# Side-chain changes in a nanobody against ArsR2

The target is the arsenic resistance transcriptional regulator ArsR2 from Gammaproteobacteria: MDESLKLFKALADETRLQLILLLTHGPMCVCDLMSAIDESQPKVSRHLALLRDDNILVGERKGKWVYYELNPDLPENWTQILNIAANTHKDELLQKVSHLNTCETANPQRCN

The starting nanobody, numbered sequentially along its chain: EVQLVESGGGLVQAGGSLRLSCVASGITFGNNYMAWYRQPPGNERDWVATIADDSSAEADSVKGRFTVSRDNAKNTLYLQMNSLEPEDTATYYCWDFLKQIWGQGTLVTVSS

Computed backbone of the complex, before any changes:
């Protein structure tokens, strides 16, 4: 029961829910995630750290930036719960993901 | 055992077209989130397109040129790439969220 409660507590925040569901698309860097949910870097980084500390996400620093992905070792029943949640919100999530690489700056930056 | 195998890559001149396939074994496709990523030489993997159930999105850099689709009866994910540019040169990977696995990749080289 404790591990399931950890997942549901993580999902019980609008910012963390959006971050987790975006990462069902695959690995993303912090700037992609900030752009997708239109939130400040301190807020996004804080929630990502909480999710990483709970082993829901894993992160890897590549240069200046940290790339995040959902933990590959998550139980399959958890990934099925997340897939159902992502499909429930698929139109919103797909729209948010489509704005990756469309930052208002003229640079085609991803996390550079 | 679960595997994703990409194919359809090769050398093509700018303006040309390619169709990539990603065939799954050990997975039954359905409404699972799947994506295409690409890794240009010397760079990080970039998101290209996602399909979720009956909806899809493509990165702005490829929008209008690339189309993602899926044939669940054949357990195959496709990426139709039109109007190819040298900047599209990369190794293309497919991704499945439910099993959190990548394929081995297929190389696309676009010559000017």
């Amino acid at each position: 029961m404790d591990e399931s409660l950890k997942l549901f507590k993580a999902l019980a925040d609008e910012t963390r829910l959006q971050l987790i569901l975006l990462l069902t698309h695959g690995p993303m860097c912090v700037c992609d995630l900030m752009s997708a949910i239109d939130e400040s870097q301190p807020k996004v980084s804080r929630h990502l750290a909480l999710l990483r500390d709970d082993n829901i996400l894993v992160g890897e620093r590549k240069g200046k930036w940290v790339y995040y992905e959902l933990n590959p070792d998550l139980p399959e029943n958890w990934t099925q719960i997340l897939n159902i949640a992502a499909n429930t919100h698929k139109d919103e999530l797909l729209q948010k993901v489509s704005h990756l690489n469309t930052c208002e700056t003229a640079n085609p930056q991803r996390c550079n | 055992e679960v595997q994703l195998v990409e194919s359809g890559g090769g050398l093509v001149q700018a303006g040309g077209s390619l169709r990539l396939s990603c065939v799954a074994s050990g997975i039954t496709f359905g409404n699972n989130y799947m994506a295409w990523y690409r890794q240009p030489p010397g760079n990080e993997r970039d998101w290209v397109a996602t399909i979720a159930d009956d909806s899809s999105a493509e990165a702005d850099s490829v929008k209008g040129r690339f189309t993602v689709s899926r044939d669940n009866a054949k357990n195959t994910l496709y990426l139709q790439m039109n109007s190819l540019e040298p900047e599209d040169t990369a190794t293309y990977y497919c991704w499945d969220f439910l099993k959190q696995i990548w394929g081995q990749g297929t190389l696309v080289t676009v010559s000017s």

All structures and binding outcomes here are computed predictions, and none is a measurement.

## Y33P

With Y33P in CDR1, the modelled interaction gets much weaker than in the starting design, the first incumbent. Y33 lies against target H25, A86 and N87, hydrogen bonds to the backbone of A86, and uses its own backbone to bond to N83. The proline variant has no reliable pose. Proline lacks an amide hydrogen and restricts the chain, which may disrupt that backbone bond.

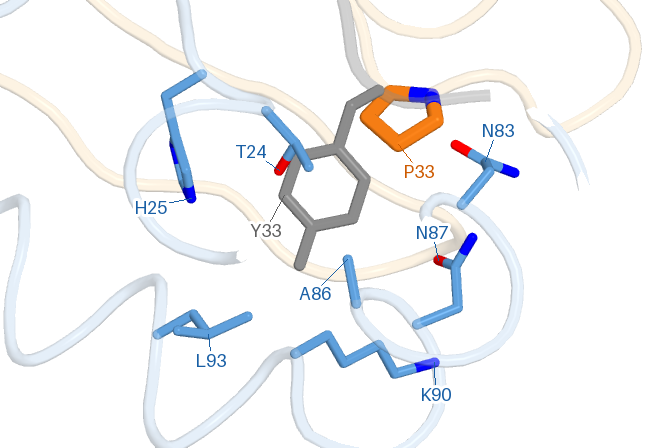
Y33P laid onto the earlier design's pose near target H25, N83, A86 and N87, with the old side chain gray, the new one orange and target residues blue. Dashes in these pictures mark polar contacts in a single prediction; some don't hold up in repeat predictions, and the text doesn't count them.

## L98N

The CDR3 variant L98N scores far below the incumbent. L98 rests on Q80 and N83 of a target helix, while its backbone hydrogen bonds to T79. With asparagine, the binder cannot be placed with confidence. This spot probably favors a nonpolar side chain, since burying an amide is costly unless it finds partners.

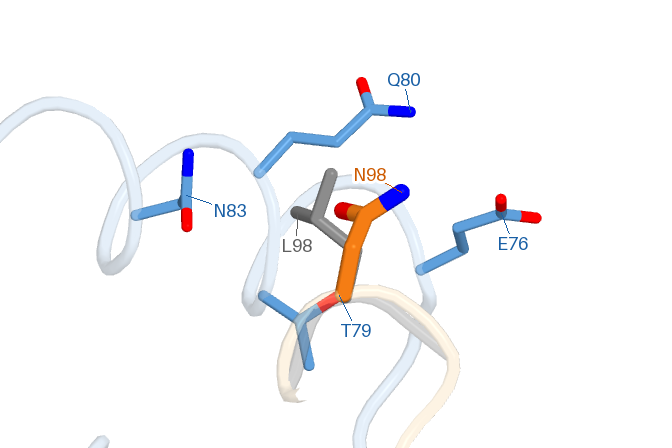
L98N beside target E76, T79, Q80 and N83.

## D53E

Changing D53 to glutamate in CDR2 leaves the modelled interaction about the same, and D53 stays. Both acids form a salt bridge with target K90. The longer one no longer packs against that lysine, but binder S55 now does, and nearby contacts shift slightly. Keeping the charge pair plausibly matters more than the acid's length.

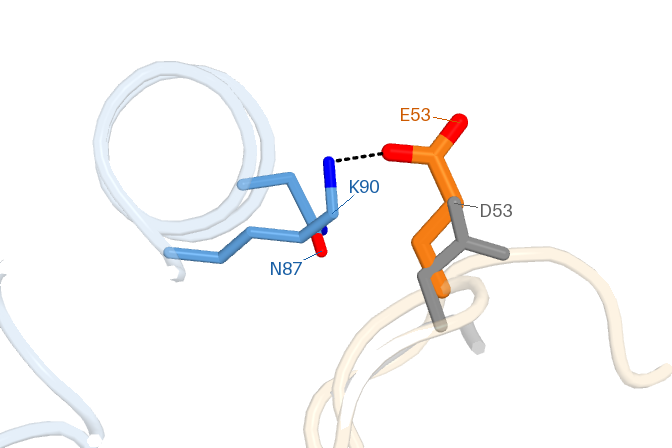
D53E with target N87 and K90.

## K99N

K99N, in CDR3, is expected to be a weaker binder than the incumbent. K99 forms a salt bridge with target E76, whereas the asparagine variant yields no dependable pose. A short, neutral amide cannot supply lysine's reach or positive charge, which likely accounts for the drop.

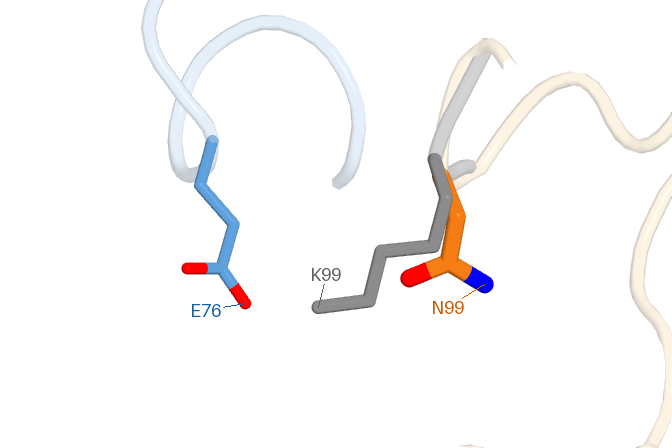
K99N and target E76.

## L98V

With valine at CDR3 position 98, the modelled interaction gets much stronger, and L98V becomes the incumbent. Like leucine, V98 packs against target Q80 and N83 and keeps the backbone bond to T79. Elsewhere, binder Y37 loses its hydrogen bond to the backbone of target P27, and binder T50 loses one to H25.

These contacts do not explain the gain. Valine remains nonpolar, unlike asparagine, and its compact, branched shape may steady the loop.

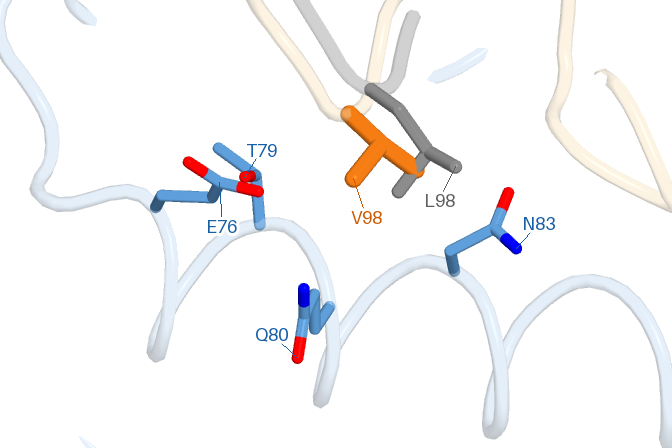
L98V beside target E76, T79, Q80 and N83.

## T50S

T50S in CDR2 scores level with the incumbent and is not adopted. T50 packs against target H25 and hydrogen bonds to its backbone, while serine only grazes H25 and L94. Binder W47 and A52 pick up contacts with those residues, and binder Y33 shifts from target A86 and N87 toward L93. The gains and losses seem to cancel.

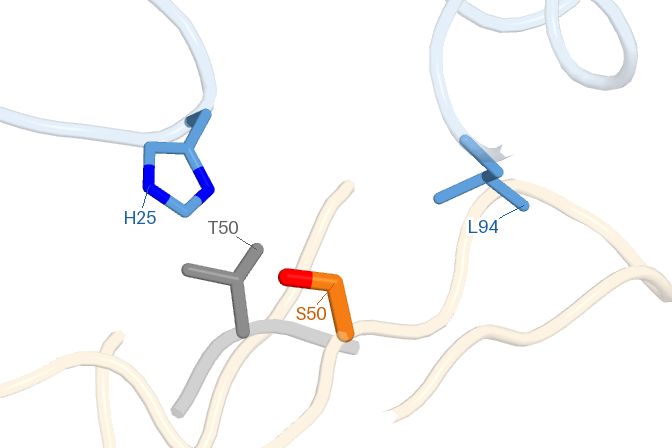
T50S near target H25 and L94.

## Y33V

The CDR1 change Y33V gives what is expected to be a stronger binder, and it joins V98 in the new incumbent. Valine gives up tyrosine's contacts with target T24, A86 and N87, but still touches H25 and keeps the backbone bond to N83.

Hydrogen bonds appear elsewhere, from binder Y37 and Q100 to the backbones of target P27 and N71, respectively, and from the backbone of binder D53 to target N87. Removing the bulky ring may let the surfaces settle together while preserving the essential contacts.

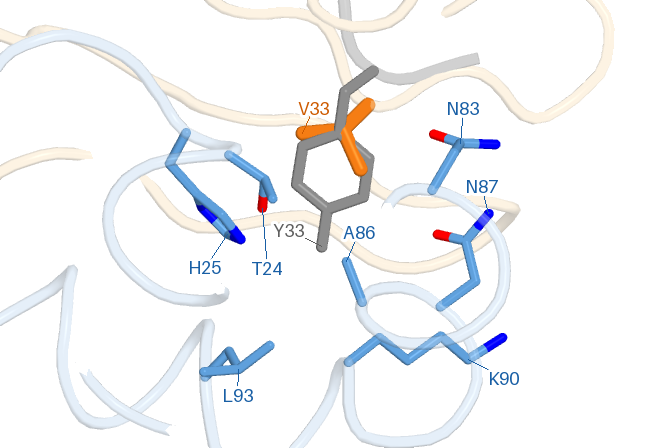
Y33V among target T24, H25, N83, A86 and N87.

## D54Q

The modelled interaction gets weaker with D54Q in CDR2. D54 shares target K90 with D53, forming its own salt bridge, but glutamine makes no lasting contact with the target. Binder V98 also slips off target Q80. Losing the charge pair is the likeliest cause, and it outweighs any relief from binder D46 no longer sitting near the like-charged target E104.

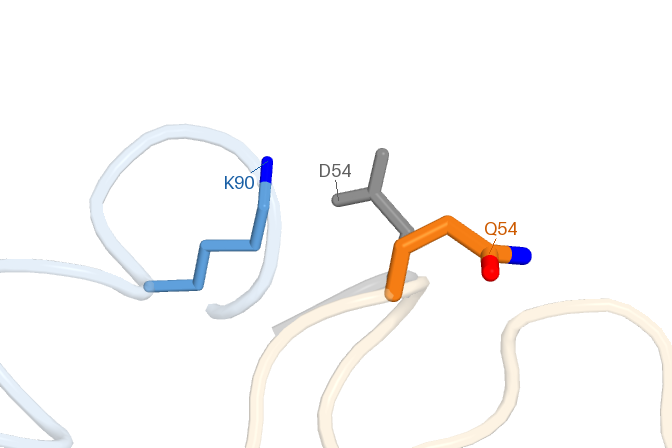
D54Q and target K90.

## D53P

D53P scores far below the incumbent. In CDR2, D53 now packs against target N87 and K90, bonds to N87 through its backbone and pairs its charge with K90. No trustworthy pose emerges with proline. It removes the charge that glutamate preserved and also constrains the backbone, so either effect could be responsible.

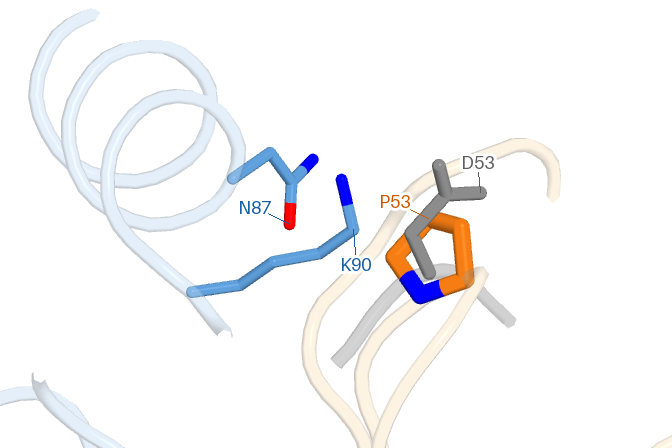
D53P with target N87 and K90.

## T50E

Glutamate at CDR2 position 50 is expected to make a much weaker binder. E50 keeps threonine's packing against target H25 and L94 and even adds a hydrogen bond to H25. Binder D60 gains a backbone bond with target S98.

However, binder Y37 loses its contacts with target G26 and P27, and binder W47 loses its backbone bond to target N101. A charged group probably sits poorly in this partly nonpolar space, disturbing the neighboring framework contacts.

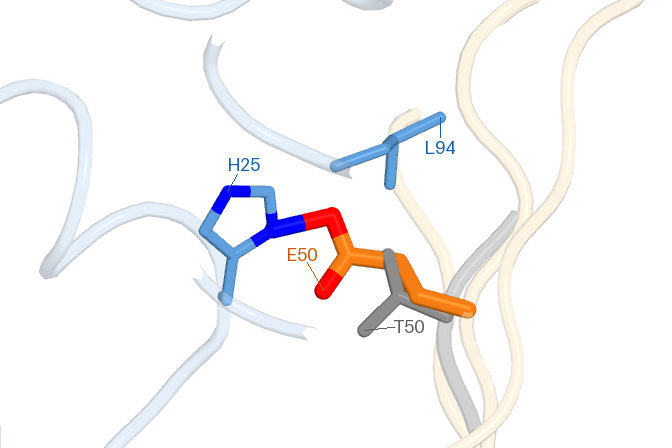
T50E near target H25 and L94.

## Q100R

With Q100R in CDR3, the variant scores below the incumbent. Q100 hydrogen bonds to the backbone of target N71 and touches P72 and T79. Arginine keeps these contacts, adds bonds to the backbones of P72 and L74, and packs against L74. Farther away, binder S55 loses its bond to target D91.

The richer local contacts do not explain the decline. Confining a large, charged side chain may cost more than they return.

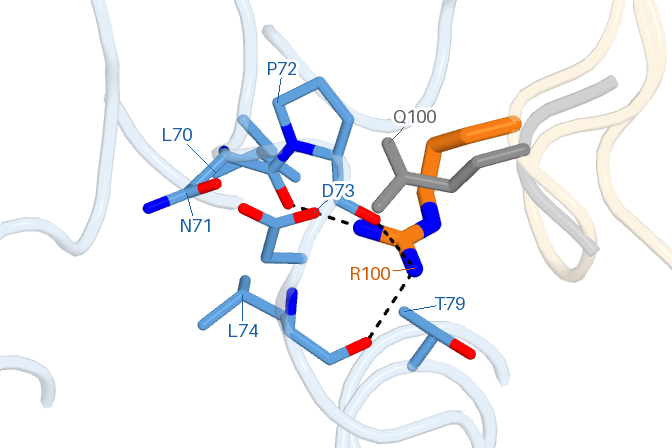
Q100R beside target N71, P72, L74 and T79.

## T50S with V33 in place

In this background, T50S makes the modelled interaction stronger and is carried forward with V33 and V98. T50 here packs against target H25 and L94 without a hydrogen bond. Serine lets go of L94 but bonds to H25 while still resting against it.

The same change was neutral alongside Y33. Since positions 33 and 50 both meet target H25, the smaller valine may allow serine a better approach. A change's value can depend on its neighbors.

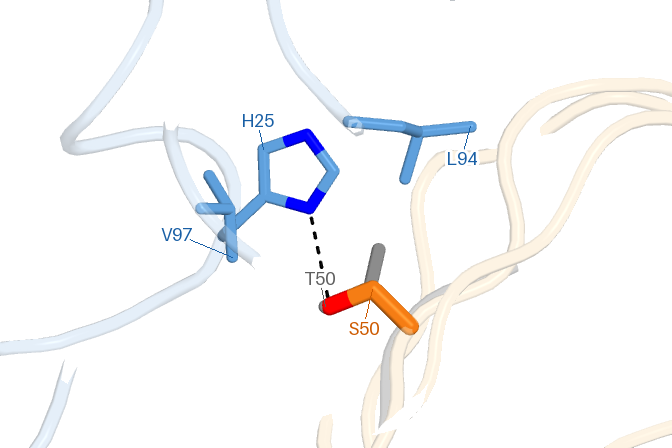
T50S with target H25, L94 and V97.

## V33A

Trimming V33 to alanine in CDR1 gives a variant that scores far below the incumbent. The backbone bond to target N83 survives, but the packing against H25 disappears, as does the bond from the backbone of binder D53 to target N87. Position 33 appears to need enough bulk to reach H25, which both tyrosine and valine provide.

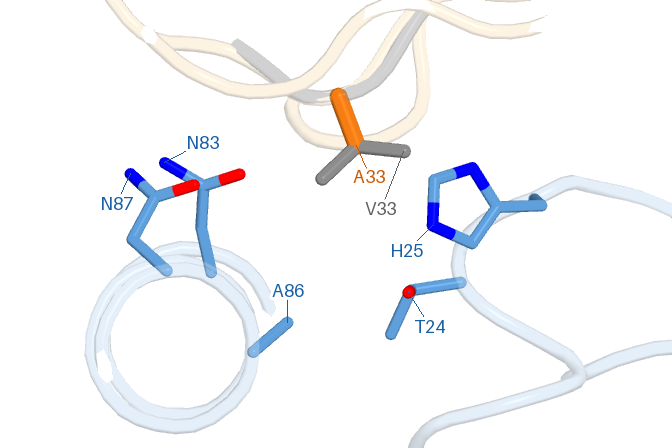
V33A among target T24, H25, N83, A86 and N87.

## W95T

W95T, at the base of CDR3, is expected to be a weaker binder. Tryptophan lies on target G26 and hydrogen bonds to the backbone of T24, while threonine has no persistent target contact. Glycine leaves the main chain exposed for a broad ring to cover, and threonine is probably too short to do so.

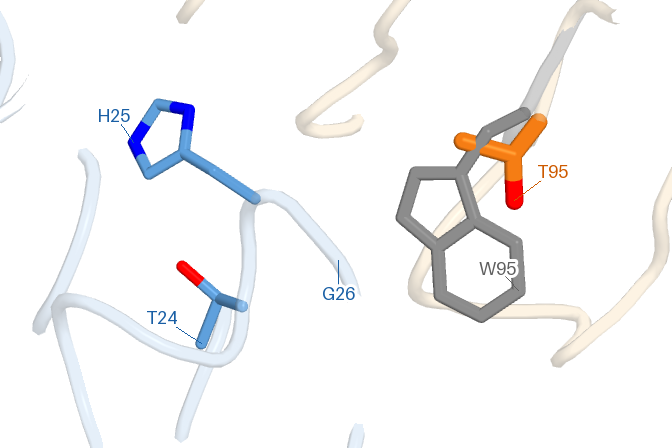
W95T near target T24, H25 and G26.

## A59L

The modelled interaction is essentially unchanged by A59L in CDR2, so alanine stays. A59 only brushes target S98 and N101, whereas leucine packs against N101. Adding nonpolar bulk against a polar loop residue at the edge of the interface seems to earn little.

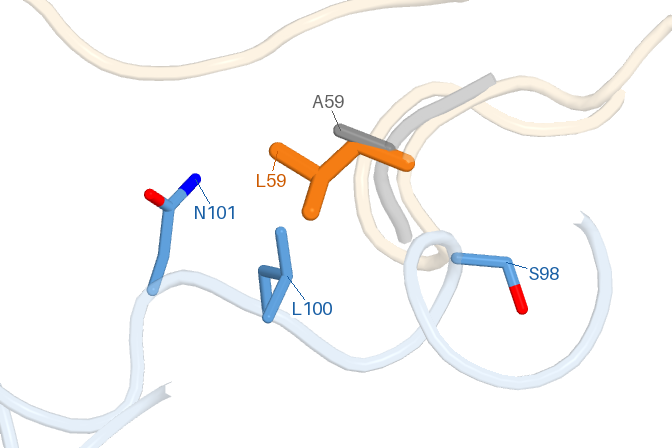
A59L beside target S98, L100 and N101.

## S50D

With S50D in CDR2, the modelled interaction gets much weaker. Serine hydrogen bonds to target H25 and packs against it, but the aspartate variant has no convincing pose. Both the short and the long acid fare badly here, suggesting that the trouble is negative charge more than length.

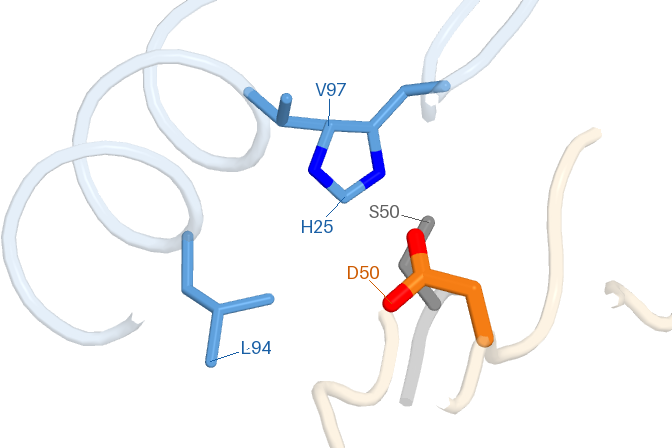
S50D with target H25, L94 and V97.

## Q100M

Q100M in CDR3 scores on a par with the incumbent, and glutamine is retained. Methionine loses the hydrogen bond to the backbone of target N71, but packs against L70, N71 and P72 as well as T79. Nonpolar contact apparently compensates for the bond. Set beside the arginine result, this suggests a preference for a neutral side chain of moderate size.

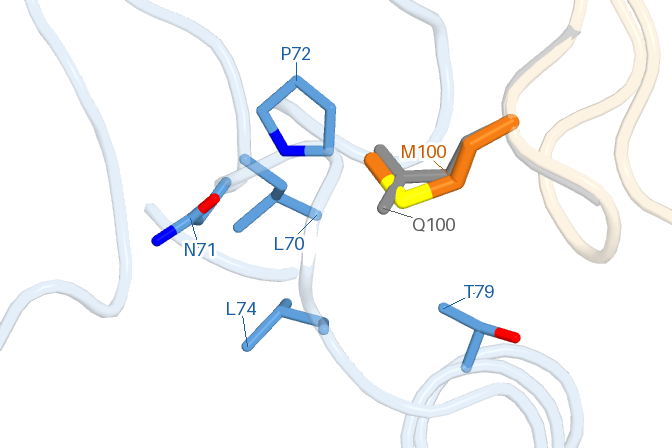
Q100M beside target L70, N71, P72 and T79.

## N32K

The CDR1 variant N32K is expected to be a weaker binder than the incumbent. Asparagine and lysine both make only glancing contact with target N83. The losses lie elsewhere: binder N31 no longer hydrogen bonds to N83, and binder V98 leaves target Q80. N32 may help shape the loop so that other residues can engage this helix.

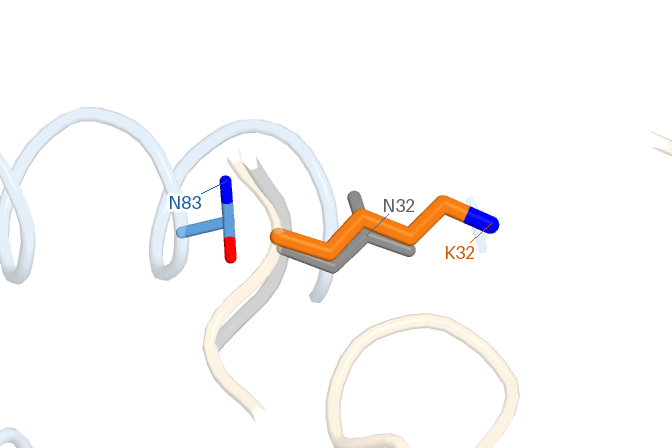
N32K near target N83.

## E58L

E58L in CDR2 makes no appreciable difference to the modelled interaction, and the incumbent stands. Glutamate and leucine each scarcely reach target S98. With so little contact, even exchanging a charge for a nonpolar group seems to go unnoticed.

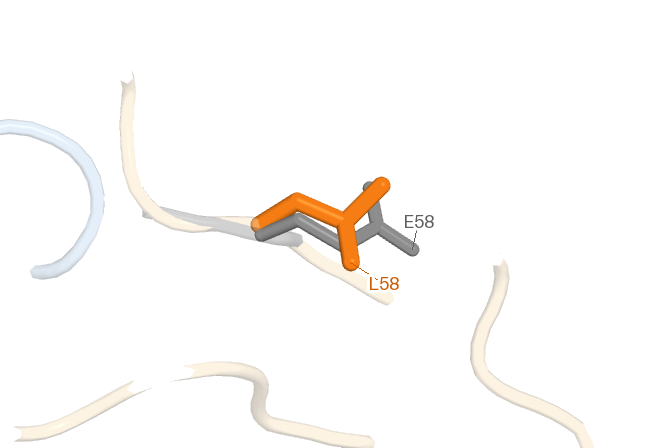
E58L, with no target residue close enough to be drawn.

## The resulting design

The best design overall carries Y33V, T50S and L98V. It scores far above the starting nanobody, and its interface is predicted with confidence.

Its sequence is: EVQLVESGGGLVQAGGSLRLSCVASGITFGNNVMAWYRQPPGNERDWVASIADDSSAEADSVKGRFTVSRDNAKNTLYLQMNSLEPEDTATYYCWDFVKQIWGQGTLVTVSS

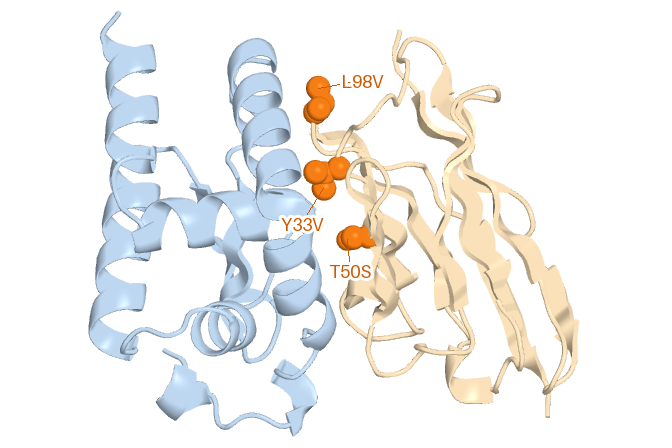
The whole final complex, with the target pale blue, the binder pale orange and the side chains that differ from the start as orange spheres.

## What ArsR2 wants from a binder

The predictions favor compact, uncharged side chains at the center of the interface. At binder position 98, valine suits the helix face around target T79, Q80 and N83. Position 33 favors valine too, large enough to touch target H25 while its backbone bonds to N83. With that valine present, serine at position 50 supplies a favorable hydrogen bond to H25.

Around this center, the predictions favor complementary charges: acids at binder positions 53 and 54 for target K90, and lysine at 99 for target E76. They also favor the broad ring of binder W95 over target G26, asparagine at 32, and glutamine or methionine at 100. Binder F97 packs against target L70, T79 and L82, and framework residues Y37 and W47 meet the target near P27 and V97, respectively, though none of these was varied. Positions 58 and 59 tolerate leucine without benefit.

The changes to avoid, on these predictions, are proline at 33 or 53, alanine at 33, an acid at 50, asparagine at 98, lysine at 32, arginine at 100, a much smaller side chain at 95, and neutralizing the charge at 54 or 99. Extra contacts at a changed residue are a poor guide unless the rest of the interface holds together.